User: The target is an EfeO-type cupredoxin-like domain-containing protein from Pseudoalteromonas: MYFCMLFGMFTSVKAAATDSVTIVLKNHLFIPAQVEVPAGKKIRLIIDNQDDTAEEFDSFDLNREKVLFPKRKSIIYIGPLSVGEYRFFGEFSPNTAQGVVIVKEITDAAQ

The starting design is an 80-residue minibinder: QFDVRAFKKRFAQVFAASSLPTKVILHEQLLAVAASKSGVTARRLYRLAEMLAPRIEYEAAGGGGDEDEVADIPRGDDQQ

Structure prediction before any mutation:
Amino acid sequence: MYFCMLFGMFTSVKAAATDSVTIVLKNHLFIPAQVEVPAGKKIRLIIDNQDDTAEEFDSFDLNREKVLFPKRKSIIYIGPLSVGEYRFFGEFSPNTAQGVVIVKEITDAAQ
Amino acid sequence: QFDVRAFKKRFAQVFAASSLPTKVILHEQLLAVAASKSGVTARRLYRLAEMLAPRIEYEAAGGGGDEDEVADIPRGDDQQ
């Protein structure tokens, strides 16, 4: 049960089926800087701002912007998206707070 | 010269640290500052005000947990 490095979910074997991904903002860095999501699905990006400072999530590729308040989680809905790379950045720390959403085909080859 | 990014950064920081009544006042002041500008600068300040307004509504309704469901706002230039 606990052998799988369960992250935040006690029944974690189904965590990937929630269509959510969490990104931490710490020291003006998005962690991880690259996240993979399935094509054709609506996804919840959960940004956990662990810094004491506000940030602004910005993305031309995702057509989204949102203020990320200090020490709070924010939810940004994206998709459904086609396969591709979708860059985002922190407007207040653009030289460090950078990331990309990598959208890939679902592994079911019938897609 | 007016540095809109530096202004937005500092404004957002002060706003985040403020009580709800002060947030309301700050939001009104931001709109006044935006109205005193023109062009891209004014548009960027109005966008910040638009991003912050849902936070005021969320807090007025008693929101405040770790998971924040304040609504997303599409980019202004990319609205269809």
């Amino acid at each position: 049960m606990y052998f799988c490095m369960l992250f935040g979910m006690f029944t974690s074997v189904k965590a990937a089926a929630t269509d959510s991904v969490t990104i931490v903002l710490k020291n003006h860095l998005f962690i991880p800087a690259q996240v993979e999501v399935p094509a054709g699905k609506k996804i919840r990006l959960i940004i956990d701002n662990q810094d004491d400072t506000a940030e602004e999530f910005d993305s031309f590729d995702l057509n989204r912007e949102k203020v990320l308040f200090p020490k709070r989680k924010s939810i940004i809905y994206i998709g459904p998206l086609s396969v591709g790379e979708y860059r985002f950045f922190g407007e207040f720390s653009p030289n460090t707070a950078q990331g990309v959403v990598i959208v890939k085909e679902i592994t079911d080859a019938a897609q | 010269q007016f540095d809109v990014r530096a202004f937005k950064k500092r404004f957002a920081q002060v706003f985040a640290a403020s009580s709800l009544p002060t947030k309301v006042i700050l939001h009104e002041q931001l709109l006044a500052v935006a109205a005193s500008k023109s062009g891209v600068t004014a548009r960027r300040l109005y966008r910040l005000a638009e991003m912050l307004a849902p936070r005021i509504e969320y807090e007025a309704a008693g929101g405040g947990g770790d998971e924040d469901e304040v609504a997303d706002i599409p980019r202004g230039d990319d609205q269809q």

Where do they meet?

Expert: Binder helices 1 and 3 cover a target patch where V67, F69 and F92 lie beside the acidic E56, E65 and E91. The binder's long C-terminal loop runs along target strands, making backbone hydrogen bonds to N63, E65, K66 and K73. All structures and binding effects here are computed, and only experiments could confirm them. Each candidate carries mutations in the binder and is compared with the reference, the best design so far.

User: What does R5K/F15W/Y58E do?

Expert: It is predicted to diminish binding sharply. In helix 1, R5 has a salt bridge and a hydrogen bond with target E91, whereas lysine merely rests against it. W15 keeps the contact with target F69, and E58 in helix 3 gains a salt bridge to target R72. However, binder A16 leaves target F69 and binder R44 loses target E91. No single mutation can be blamed.

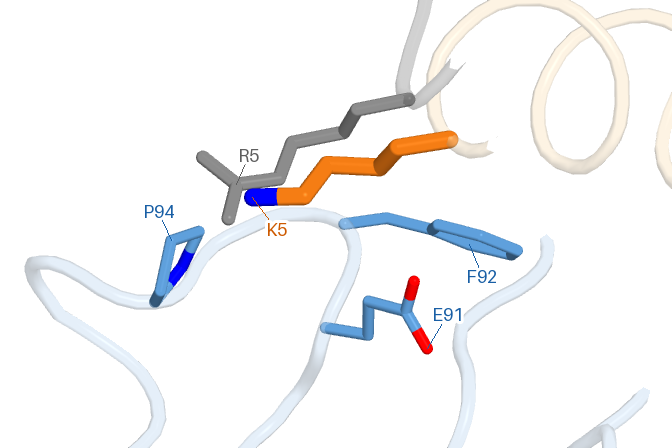
R5K near target E91, F92 and P94, with the old side chain gray, the new one orange and target residues blue. The close-ups each come from a single predicted structure, whose polar contacts are dashed; the discussion ignores those that don't recur across predictions.

User: And R5T alone?

Expert: Predicted binding is essentially unchanged, so the reference stays. Threonine also gives up the salt bridge and hydrogen bond while still touching target E91. Those bonds appear dispensable, and their loss alone probably does not explain the previous candidate.

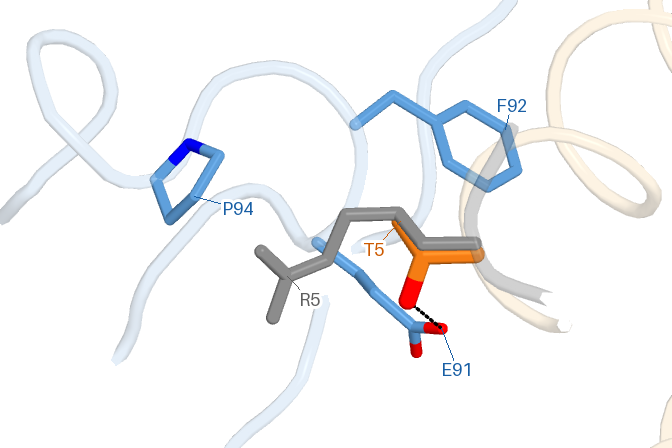
R5T with target E91, F92 and P94.

User: How about R5N/E69D/R75H?

Expert: This candidate is predicted to diminish binding. N5 only grazes target E91, while D69 in the loop settles against target I75. Further along, histidine keeps much of R75's packing but trades salt bridges with target D58 and E65 for a hydrogen bond to D58. Losing positive charge beside those acids is a plausible cost, though it is not isolated.

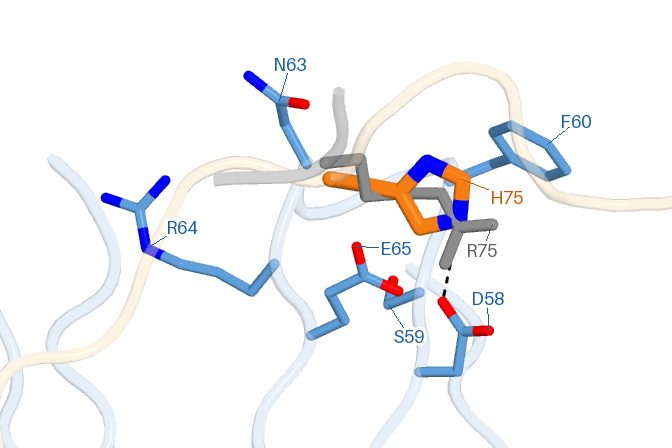
R75H among target D58, F60, N63 and E65.

User: What happens with R10E/A12V/V70T?

Expert: These mutations are predicted to boost binding, and the candidate becomes the reference. In helix 1, A12 touches only target F92, whereas valine also reaches A54 and V67, probably filling the hydrophobic patch better. Position 10 has no lasting target contact either way, and T70 keeps the loop's backbone hydrogen bond to target K66. Valine offers the clearest explanation, but the credit belongs to the set.

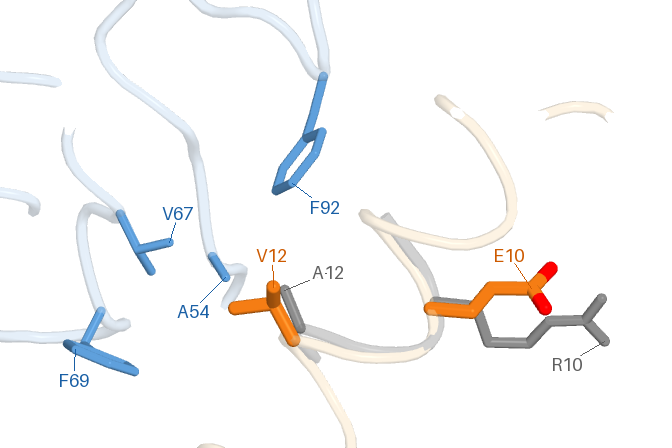
A12V and R10E, with target A54, V67, F69 and F92.

User: What about L52T/D78N?

Expert: The pair is predicted to diminish binding. L52 in helix 3 lies against target V67 and F69, but the smaller, more polar threonine loses V67 and hardly reaches F69. Neither residue at loop position 78 engages the target steadily, so lost hydrophobic packing is the likelier cause.

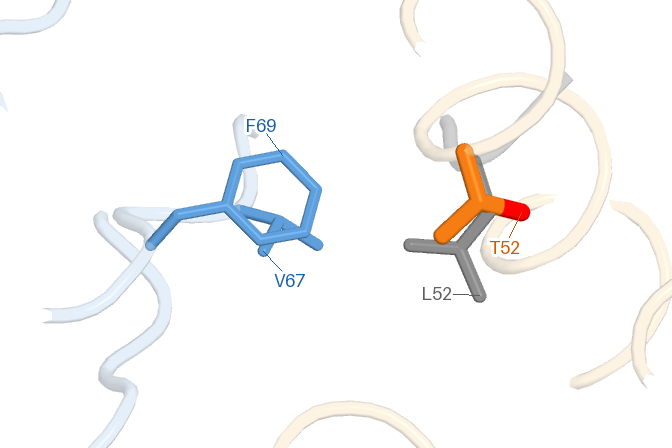
L52T beside target V67 and F69.

User: And Q13N/D72A?

Expert: A boost in binding is predicted, making this the new reference. In helix 1, N13 keeps glutamine's hydrogen bond to the backbone of target A54, drops the one to D52 and touches T53. In the loop, alanine stays against target R64 and K66 but gives up aspartate's salt bridge to R64 and hydrogen bond to Y77. The contacts do not explain the gain.

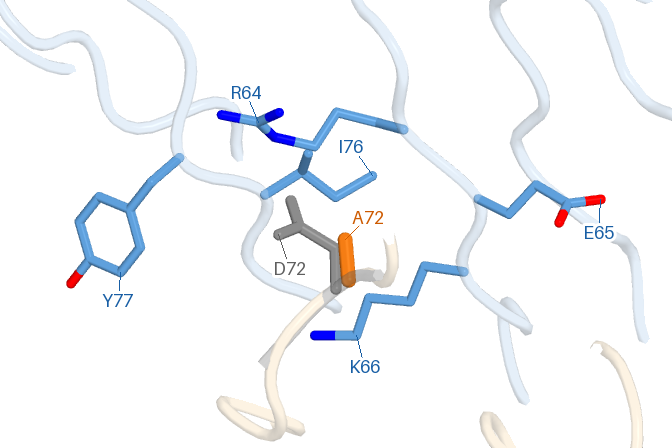
D72A near target R64, K66, I76 and Y77.

User: What does E50R do?

Expert: It leaves predicted binding about level and is not kept. Neither side chain at this helix 3 position makes a lasting target contact, which may be why a charge reversal is tolerated.

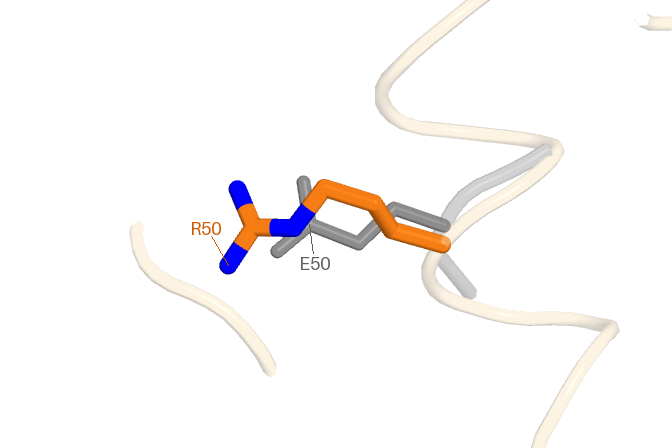
E50R, with no target residue close enough to be drawn.

User: How does K9M/V12L/D68W fare?

Expert: It is predicted to diminish binding. M9 and L12 touch the same target residues as their predecessors. In the loop, D68 pairs its backbone with target K73 and I75. Tryptophan keeps the K73 pairing but loses I75, and leans on target K66 and F69 instead of R72 and S74. Its bulk may displace the loop, although the other mutations could contribute.

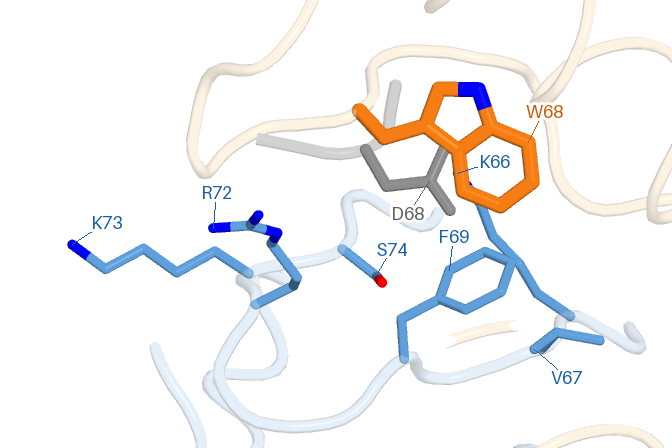
D68W with target K66, F69, R72, K73 and S74.

User: What about E69P?

Expert: This mutation is predicted to boost binding and joins the reference. Glutamate forms a salt bridge with target R44 and packs against I75, while proline only brushes target K66 and I75. Further along the loop, binder R75 gains a backbone pairing with target N63. Proline restricts the backbone, so it may favor the loop's bound shape. It also removes a negative charge from an acidic stretch.

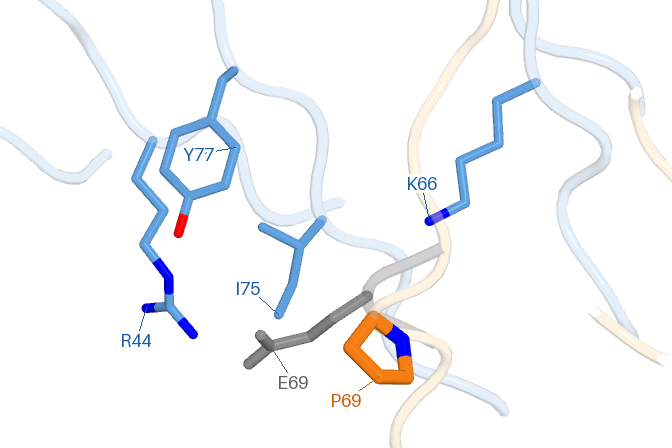
E69P near target R44, K66, I75 and Y77.

User: And R55Q/P69Y/D78M?

Expert: Together they are predicted to diminish binding. Q55 in helix 3 keeps target F69 and loses contact with R72, whose positive charge sat close to the arginine's. Neither Y69 nor M78 holds a target contact. Binder D68 loses backbone bonds to target K66 and I75, and binder R75 loses its pairing with N63. That fits a loop loosened without proline, though it does not prove it.

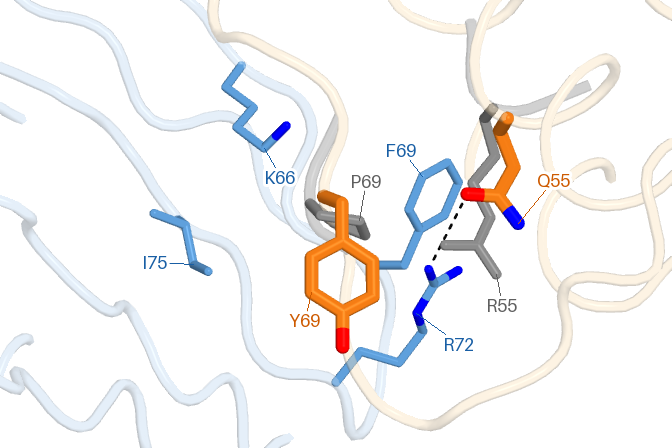
R55Q and P69Y, with target K66, F69, R72 and I75.

User: What is the effect of M51Q?

Expert: Predicted binding holds roughly steady, and the reference keeps methionine. M51 in helix 3 packs against target E56, E65, K66 and V67. Glutamine hydrogen-bonds to both acids and the V67 backbone, while neighboring binder L52 loses its contact with V67. The new polar bonds may simply offset the lost packing.

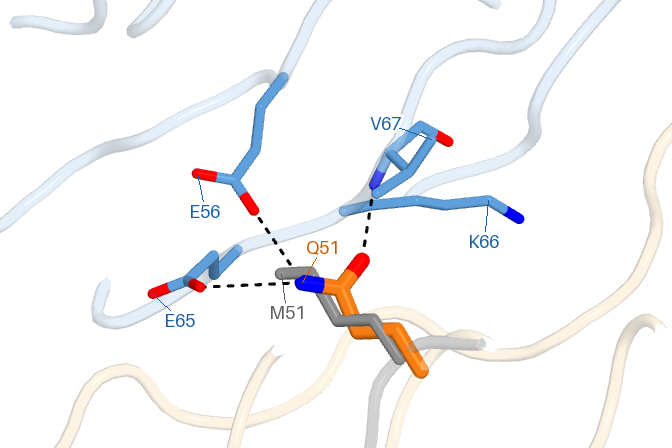
M51Q among target E56, E65, K66 and V67.

User: How about K8E/R55K?

Expert: This pair is predicted to diminish binding greatly. K8 in helix 1 forms salt bridges with target E56 and E91. Glutamate loses both and puts a negative charge next to E91. K55 remains against target F69 and near R72, though it no longer packs on the latter. The charge reversal is the likely main cause.

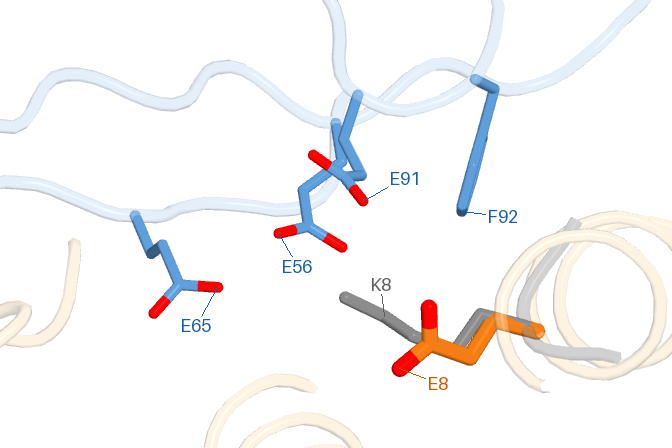
K8E with target E56, E65, E91 and F92.

User: What about L48I/R75K?

Expert: The prediction is diminished binding. L48 in helix 3 just skims target E56 and V67, and isoleucine makes no steady contact. K75 forms salt bridges with target D58 and E65 but loses arginine's packing on R64 and backbone pairing with N63. Binder V12 and L52 also lose some packing. Either mutation could be responsible.

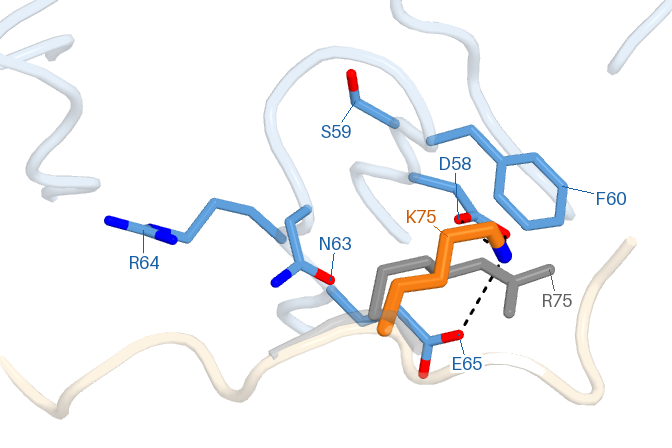
R75K among target D58, F60, N63, R64 and E65.

User: And K8R/L48I?

Expert: It is predicted to diminish binding. R8 keeps the salt bridges to target E56 and E91 but loses lysine's packing on F92, while I48 has only glancing contacts. L48I appears in both this candidate and the previous one, so perhaps its branching near the backbone suits the helix poorly, but it is never seen alone.

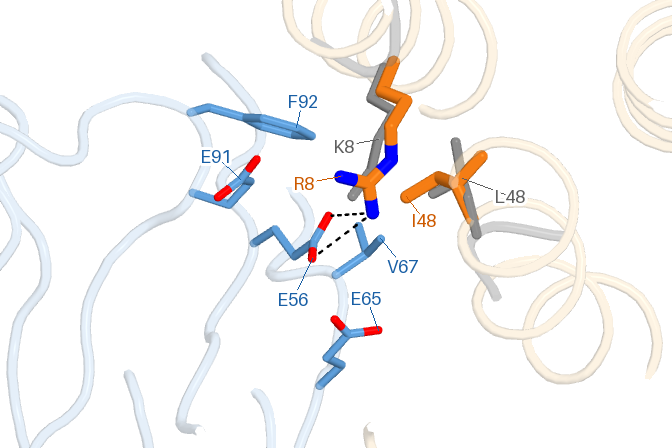
K8R and L48I, with target E56, V67, E91 and F92.

User: What does N13Q/T70E/I73N do?

Expert: It is predicted to diminish binding steeply. Q13 regains its hydrogen bond to target D52. In the loop, E70 and N73 keep their backbone bonds, but asparagine loses isoleucine's packing on target E65, and binder D68 loses backbone bonds to target K66 and I75. A poorly seated loop may explain the drop, although the mutations cannot be separated.

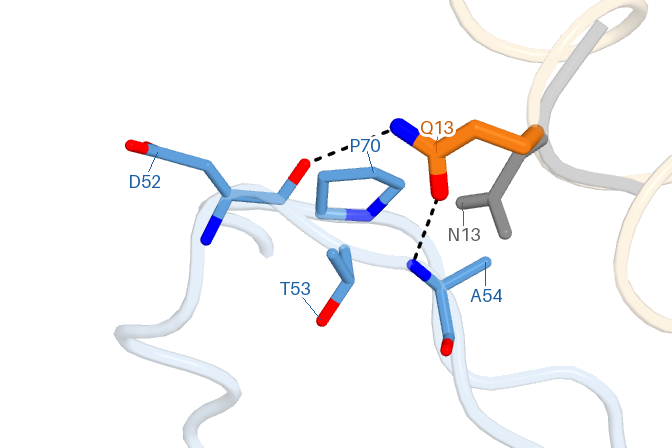
N13Q near target D52, T53, A54 and P70.

User: How does L48M/I73L fare?

Expert: These mutations are predicted to diminish binding. M48 gains firmer contact with target V67. L73 keeps its backbone pairing with target E65 but loses the packing there, and binder R75 and G76 each lose a backbone bond to target N63. Isoleucine's branched shape may help hold this extended stretch in place.

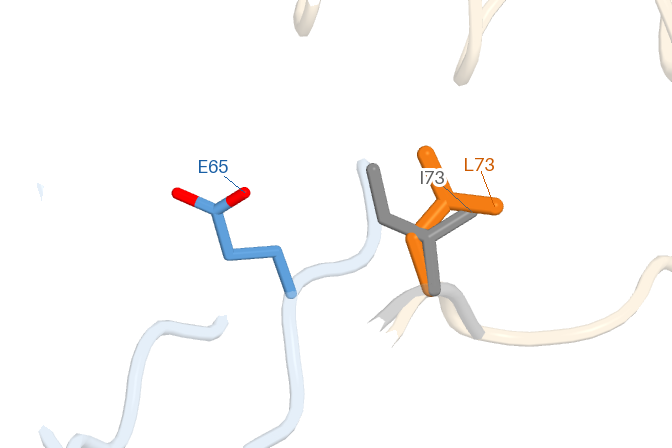
I73L beside target E65.

User: Which design comes out best?

Expert: The best carries R10E/A12V/Q13N/E69P/V70T/D72A: QFDVRAFKKEFVNVFAASSLPTKVILHEQLLAVAASKSGVTARRLYRLAEMLAPRIEYEAAGGGGDEDPTAAIPRGDDQQ

It is predicted to bind far better than the start, with a confidently modelled interface.

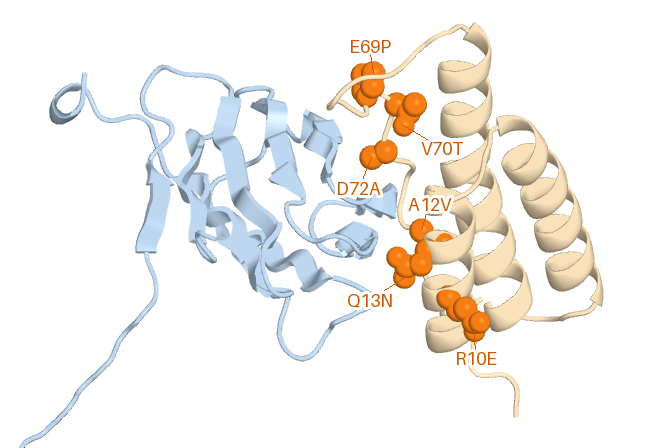
The final complex, with the target pale blue, the binder pale orange and side chains that differ from the start as orange spheres.

User: What does this target want from a binder?

Expert: The predictions favor hydrophobic cover over target A54, V67, F69 and F92, supplied by binder V12, F15, A16 and L52. They favor positive side chains at the target's acids, with binder K8 between E56 and E91 and binder R75 at D58. The loop does best when it keeps its backbone bonds to the target strands, with proline at binder position 69 and isoleucine at 73. Binder positions 5, 50 and 51 tolerate threonine, arginine and glutamine, respectively.

The changes to avoid are inferred from combined mutations: an acid at binder position 8, a small polar residue at 52, bulky aromatics at 68 or 69, and replacements for L48, I73 or R75. Extra salt bridges alone are a poor guide, since the predictions sometimes improve when one is given up.